Substitutions in an antibody Fv designed against DivK

The target is the polar-differentiation response regulator DivK.

Target sequence: MIENKLVIAVVDDDSRLLESMEDLLESTGYMARCFSSPVSLLTRGLGGIDLVITDIGMPDINGFELREIVQEVRPDIPVFLITGRHEIADQERAQGITGFFRKPFDGQALLAAIGEALHKRRMEGGHEN

Starting Fv, numbered sequentially along each chain: VH: QITLKESGPTLVKPTQTLTLTCTFSGFSFSTSRVKISWIRQPPGKALEWLASIWFFDIKLNNPSLKSRLTVTKDTSKNQVVLTMTNMDPVDTATYYCAREPLLWGQFFSMDIWGQGTLVTVSS VL: DIQMTQSPSSLSTSVGDRVTITCRASQDISNKLAWYQQKPGKAPKLLIYAASSLESGVASRFSGSGSGTDFTFTISSLQPEDVATYFCQQRHGGTKTFGQGTKLEIK

In silico complex, binder last:
Amino acid sequence: MIENKLVIAVVDDDSRLLESMEDLLESTGYMARCFSSPVSLLTRGLGGIDLVITDIGMPDINGFELREIVQEVRPDIPVFLITGRHEIADQERAQGITGFFRKPFDGQALLAAIGEALHKRRMEGGHEN
Amino acid sequence: QITLKESGPTLVKPTQTLTLTCTFSGFSFSTSRVKISWIRQPPGKALEWLASIWFFDIKLNNPSLKSRLTVTKDTSKNQVVLTMTNMDPVDTATYYCAREPLLWGQFFSMDIWGQGTLVTVSS
Amino acid sequence: DIQMTQSPSSLSTSVGDRVTITCRASQDISNKLAWYQQKPGKAPKLLIYAASSLESGVASRFSGSGSGTDFTFTISSLQPEDVATYFCQQRHGGTKTFGQGTKLEIK
């Protein structure tokens, strides 16, 4: 019997980060789906995904661009952005955006933000596929 | 120079299926990070968005017409194809394709439009 | 579904006059609104995107403002070549809805 867990997509080209994120998210009761690129997520499609966490600094489609695509296709799901230390210009573009995290990030703070975003989505009449 | 051009039949009978092709040049669908949209305009009336297809194979259809619309792409030919079933005289309109580029982390709205093709639906 | 209410439906004014056209969205669309000009027999031409950003090559007399639900398009000094129909268009959440249009004429 498969439990009906909330699904979190994680997009980052660092495979060790993806593994760590998978462990963290699944230990909390989420189902993690990890993608090494925005292209692999977009090819899989956004069906059944409840939240996206994406790195900003990716070569083909950056995290801001991925967020725009997700917002057009699945406006009901939150998108969190994560960034490395040397992306100051990206941080300036992210000012005022909820769900922005700098690497290395506090895992408990991330989990709290995920929980709040998913709870808020449900209270606003969240749409599930 | 960037151009889009609509092609297909200009006269269709009620109940028939309309197939329109948008052919574009001056950019590659696979490398330009764009969305191609179909829009129609009945004579003297407002524009109505029909469907969009992304440089990836992600598609969105107008919910009011979703069961009638299919959009596909042929990246090697720089073409996007709209199929609309069960045509009716109220579907008489000029049909446009347009592109919407993704630049600097955002979409810039429909910056380039085709010239449009009038499709008349009558017996 | 997001409704766009555009006003006025038509406007007749003089060369050099300031022209103001408004669009109201049925829900908050942030700044995800564009303005288009359409001349008879021609496809629409993008003038303003993201509510207030001027498209490249568009004359500076055109401007847009607003966010949320209320948006304004302005021609600071009407020129003869500006005779056209003007449309707003929202792009919130991937769907597209156009205003009914404003036919602008010179009297």

Every structure and binding outcome described here is a computational prediction, and none has been measured.

The first step is VH G105→A + VL G94→A. The VH glycine grazes DivK F64, E65 and E68, and the VL glycine lies just within reach of DivK E72. The variant is predicted to bind worse, so the starting design remains the parent sequence. No reliable pose emerges; one of these loops may need glycine's small size or backbone freedom.

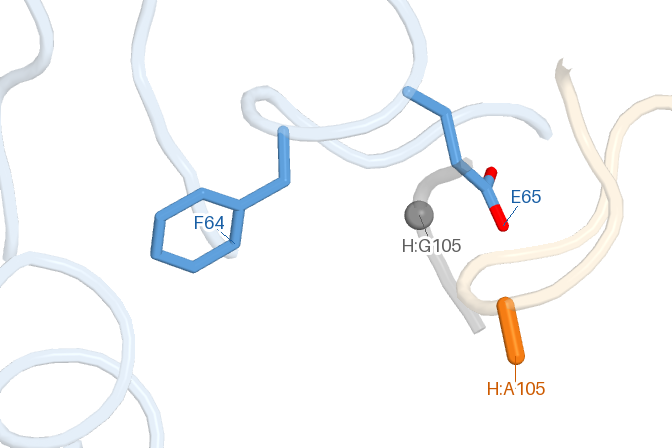
VH G105→A, laid onto the earlier pose beside DivK F64 and E65, with the old residue in gray, the new in orange and the target in blue. Only one of the repeated predictions is pictured each time, with dashes for its possible hydrogen bonds; the text goes by what most predictions agree on, which may be fewer bonds.

Next comes VH L60→F + VH E100→D. The leucine lightly contacts DivK E72 and V73, while the glutamate sits near the like charge of E72. This pair is predicted to be damaging and is dropped. Aspartate keeps the negative charge and phenylalanine adds bulk, but the complex is too uncertain to show whether either matters.

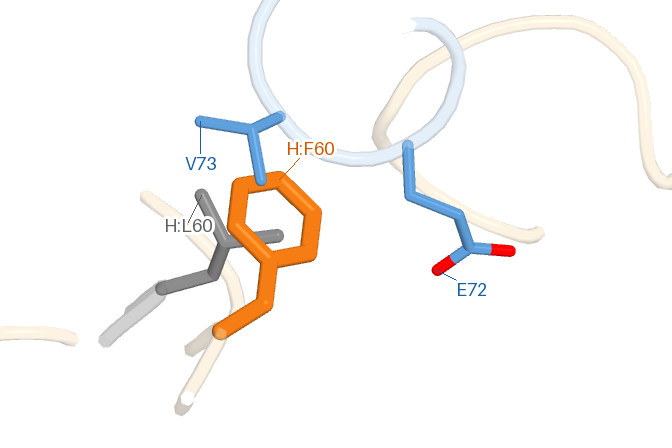
VH L60→F beside DivK E72 and V73.

VH W54→Y + VH F56→Q changes two CDR-H2 aromatics. The tryptophan rests against DivK I69, E72 and V73, and the phenylalanine against V39, L42 and I61. Predicted binding is worse, and the parent sequence stands. The variant has no dependable pose, though a polar glutamine plausibly makes a poor partner for that aliphatic patch.

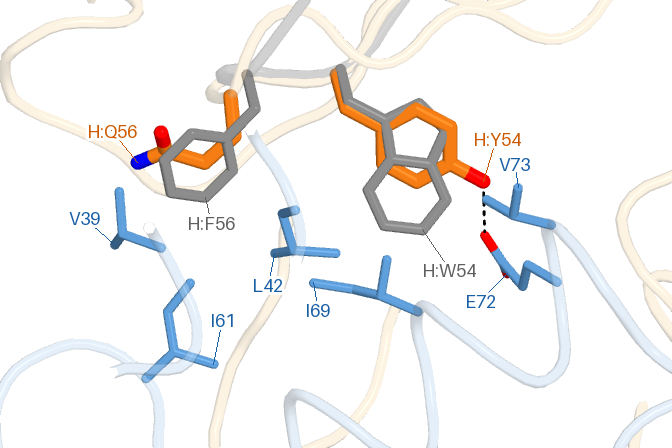
VH W54→Y + VH F56→Q with DivK V39, L42, I61, I69, E72 and V73.

In VH F55→L + VL R91→Y, the outgoing phenylalanine contacts DivK I61 and the arginine forms a salt bridge with DivK E72. The result is predicted to bind worse and is set aside. Losing a positive charge beside the acidic helix could contribute, but the variant cannot be placed with confidence and neither substitution is tested alone.

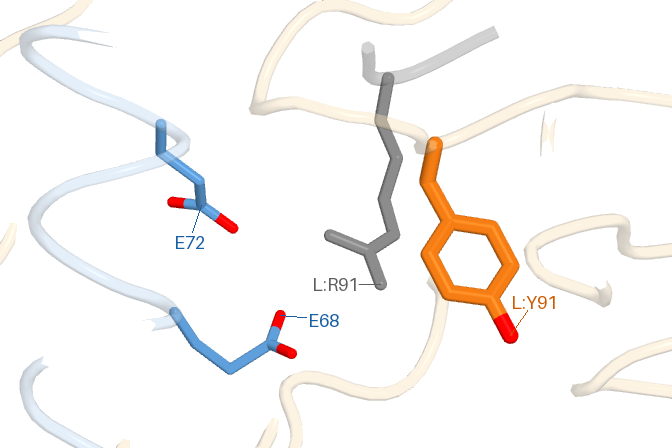
VL R91→Y near DivK E68 and E72.

VH F55→H + VH Q106→N replaces the same ring on DivK I61 and shortens a CDR-H3 residue that brushes DivK E68. The pair is predicted to be tolerated, with binding about level, and the parent sequence is retained. The histidine finds no lasting contact, and the asparagine skims DivK F64 and E68. A new salt bridge from VL K96 to DivK E72 may offset packing lost at V39, I61 and E72.

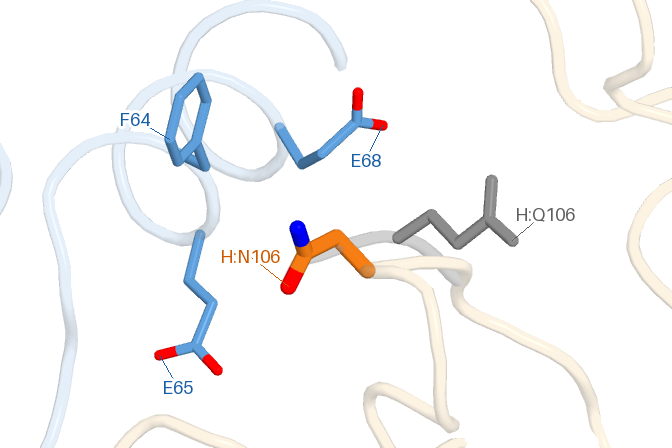
VH Q106→N near DivK F64, E65 and E68.

The following step is VH W54→Y + VH L103→N. The tryptophan covers DivK I69, E72 and V73, whereas the leucine has no consistent partner. This variant is predicted to bind far better and becomes the parent sequence. VH Y54 still meets I69 and V73 and now hydrogen bonds to E72, while VH N103 only grazes DivK E65. Nearby, the VH W104 backbone gains a hydrogen bond to E65, VH L60 settles against E72, and VH F56 shifts from DivK V39 and I61 to I69. Tyrosine likely suits a spot where hydrophobic residues border a carboxylate. However, it also appeared in the unfavorable pair with VH F56→Q, so its companion evidently matters.

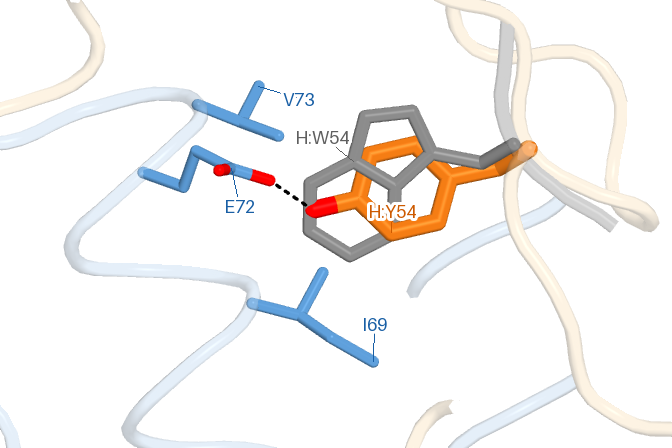
VH W54→Y with DivK I69, E72 and V73.

VH R33→T + VH E100→V removes two charges. In the current pose the arginine lies against DivK D60 and forms a salt bridge with it, and the glutamate makes no stable target contact. The change is predicted to be advantageous, and both substitutions are carried forward. VH T33 touches DivK D60 and I61, VH V100 stays off the target, and VH F108 reaches DivK E65. Closer packing may outweigh the lost salt bridge, or removing an acid may ease the approach to an acidic surface.

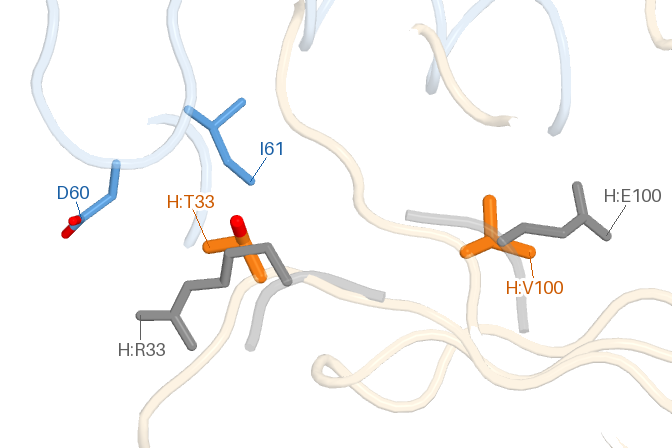
VH R33→T + VH E100→V with DivK D60 and I61.

VH L60→V + VH M110→I alters a leucine resting on DivK E72 and a methionine with no regular target contact. Predicted to bind far worse, the variant is discarded. The valine contacts DivK E72 and V73, so local packing does not explain the drop. Elsewhere, VH F55 leaves DivK V39 and VL R91 loses its salt bridge, which in this parent is to DivK E68. The β-branched replacements may shift the loops indirectly.

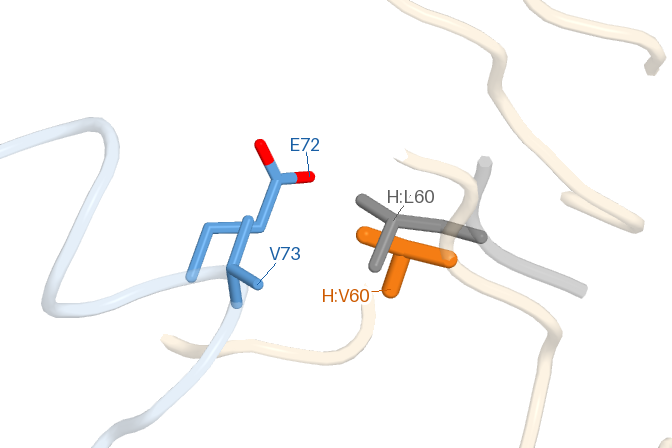
VH L60→V beside DivK E72 and V73.

VH F55→Y + VL R91→T replaces the ring on DivK V39 and I61 and the arginine paired with DivK E68. The combination is predicted to bind better and is adopted as the parent sequence. VH Y55 keeps only I61, and VL T91 has no steady partner. VH F56 gains DivK I61, VH I58 gains L42, and VH F107 gains E68, although VH T33, VH Y54 and VH F108 lose hold of I61, V73 and E65, respectively. The benefit may come from this resettling of VH, and the arginine appears dispensable in this setting.

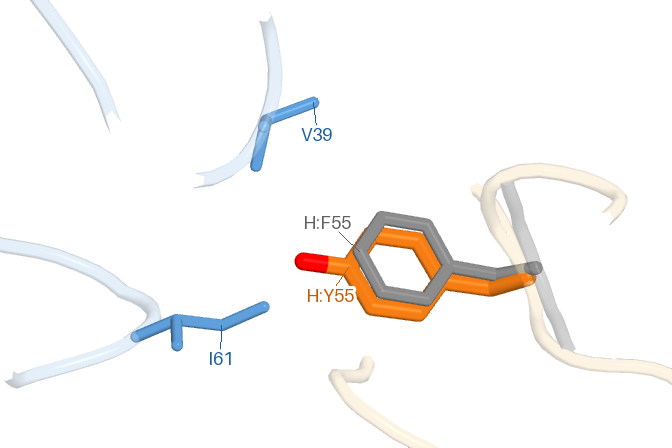
VH F55→Y with DivK V39 and I61.

In VH F56→Q + VH W104→S, the phenylalanine being replaced spans DivK L42, I61 and I69, and the tryptophan lies across DivK F64, E65, E68 and R93. The step is predicted to be damaging and is not kept. Glutamine reaches only L42 and T43, while serine preserves the backbone hydrogen bond to E65 without the ring's packing. New contacts, including a hydrogen bond from VH N103 to the DivK D60 backbone, apparently cannot repay the lost aromatic surface.

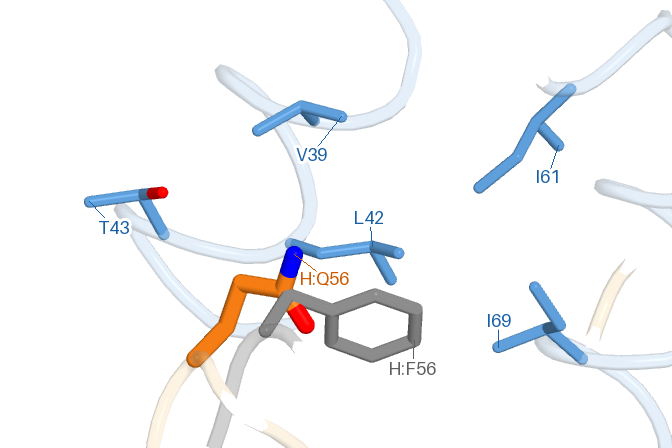
VH F56→Q among DivK V39, L42, T43, I61 and I69.

VH W104→Y + VL K96→W exchanges that same tryptophan along with the lysine salt-bridged to DivK E72. Binding is predicted to be worse, leaving the parent sequence unchanged. The tyrosine retains only the backbone hydrogen bond to DivK E65. VL W96 leans on E72 and hydrogen bonds to it, and VH T33 loses DivK D60. The smaller ring, the missing positive charge or both could be responsible.

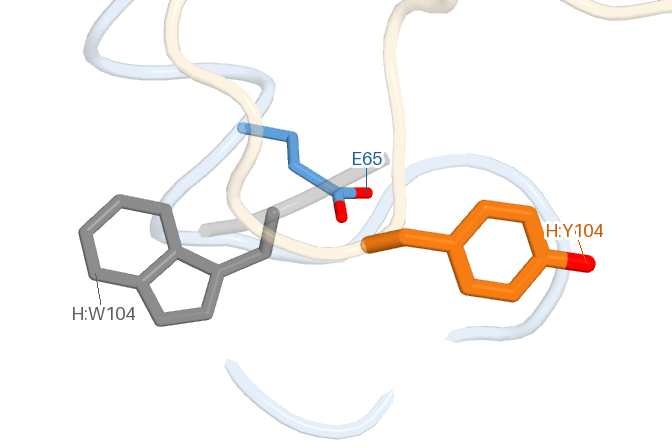
VH W104→Y beside DivK E65, with the old binder laid onto the new pose.

VH K35→G + VH N103→L removes the other lysine paired with DivK E72 and restores leucine where asparagine brushes DivK E65. The pair is predicted to be severely damaging and is rejected. No trustworthy pose remains. Glycine probably leaves the carboxylate less well compensated and may open a cavity in the Fv, though the reversion could also contribute.

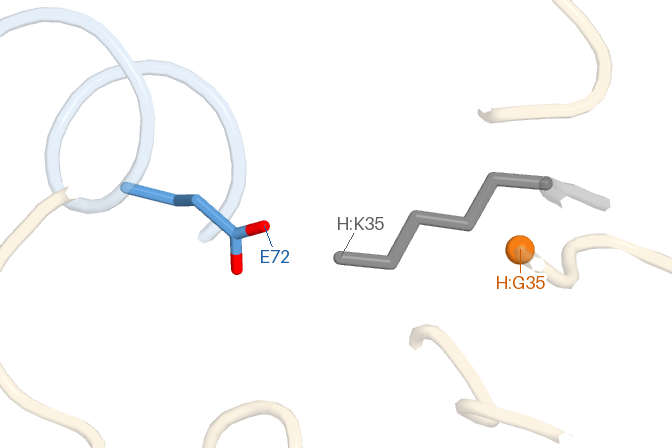
VH K35→G near DivK E72.

With VH Y55→F + VH F108→L, the residues replaced are a tyrosine on DivK I61 and a phenylalanine across DivK E68, I69 and E72. This design is predicted to bind far worse, and the parent sequence holds. VH F55 contacts DivK V39 and I61, but VH L108 scarcely reaches E72, and VH W104 loses its packing against DivK F64 and E65. Since earlier parents carried VH F55, the leucine is the likelier cause, although it is not isolated.

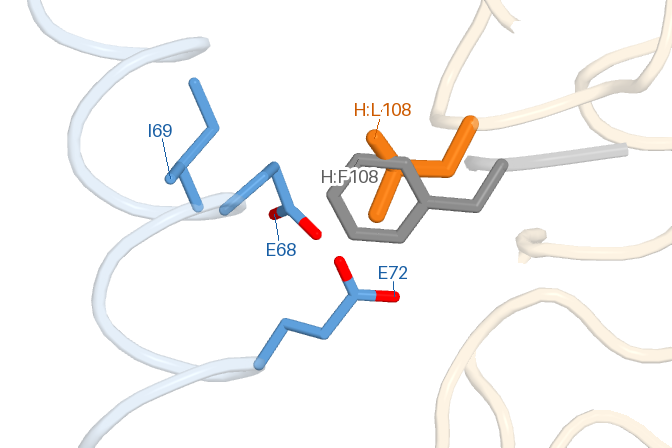
VH F108→L with DivK E68, I69 and E72.

VH F56→M + VH L60→Y changes the ring on DivK L42, I61 and I69 and the leucine on DivK E72 and V73. Far worse binding is predicted, so neither substitution is kept. Methionine holds only L42 and tyrosine only E72, while VH T33, VH F107 and VH F108 lose DivK D60, E68 and E72, respectively. A flexible chain may cover the hydrophobic patch poorly, and the bulkier tyrosine may displace its neighbors.

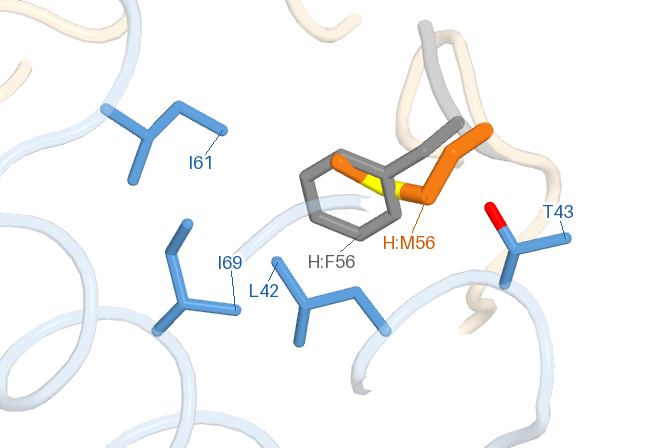
VH F56→M with DivK L42, T43, I61 and I69.

The best design carries VH R33→T + VH W54→Y + VH F55→Y + VH E100→V + VH L103→N + VL R91→T. It is predicted to bind far better than the start, with a confidently modelled interface.

Final Fv: VH: QITLKESGPTLVKPTQTLTLTCTFSGFSFSTSTVKISWIRQPPGKALEWLASIYYFDIKLNNPSLKSRLTVTKDTSKNQVVLTMTNMDPVDTATYYCARVPLNWGQFFSMDIWGQGTLVTVSS VL: DIQMTQSPSSLSTSVGDRVTITCRASQDISNKLAWYQQKPGKAPKLLIYAASSLESGVASRFSGSGSGTDFTFTISSLQPEDVATYFCQQTHGGTKTFGQGTKLEIK

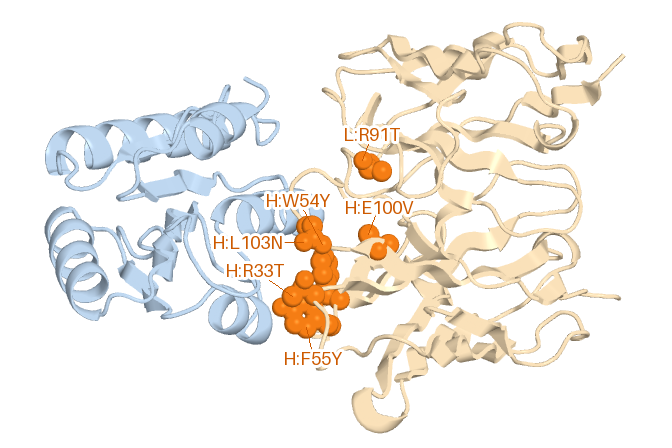
The final complex, with DivK in pale blue, the Fv in pale orange and side chains that differ from the start as orange spheres.

The predictions favor a binder that covers DivK's hydrophobic L42, I61, I69 and V73 with CDR-H2, using aromatics at VH Y55 and VH F56 and aliphatic side chains at VH I58 and VH L60. They also favor large rings at VH W104, VH F107 and VH F108 along the DivK helix from F64 to E72, with a backbone hydrogen bond to E65. DivK E72 takes a hydrogen bond from VH Y54 and salt bridges from VH K35 and VL K96, while VL K32 pairs with DivK E68. Compact neutral residues suffice at VH 33, VH 100 and VL 91.

The predictions disfavor giving up the ring at VH 56, shrinking VH 104 or VH 108, removing the lysines around DivK E72, and replacing VH L60 with valine or an aromatic. Every step changes two residues, so these preferences for individual positions remain inferences.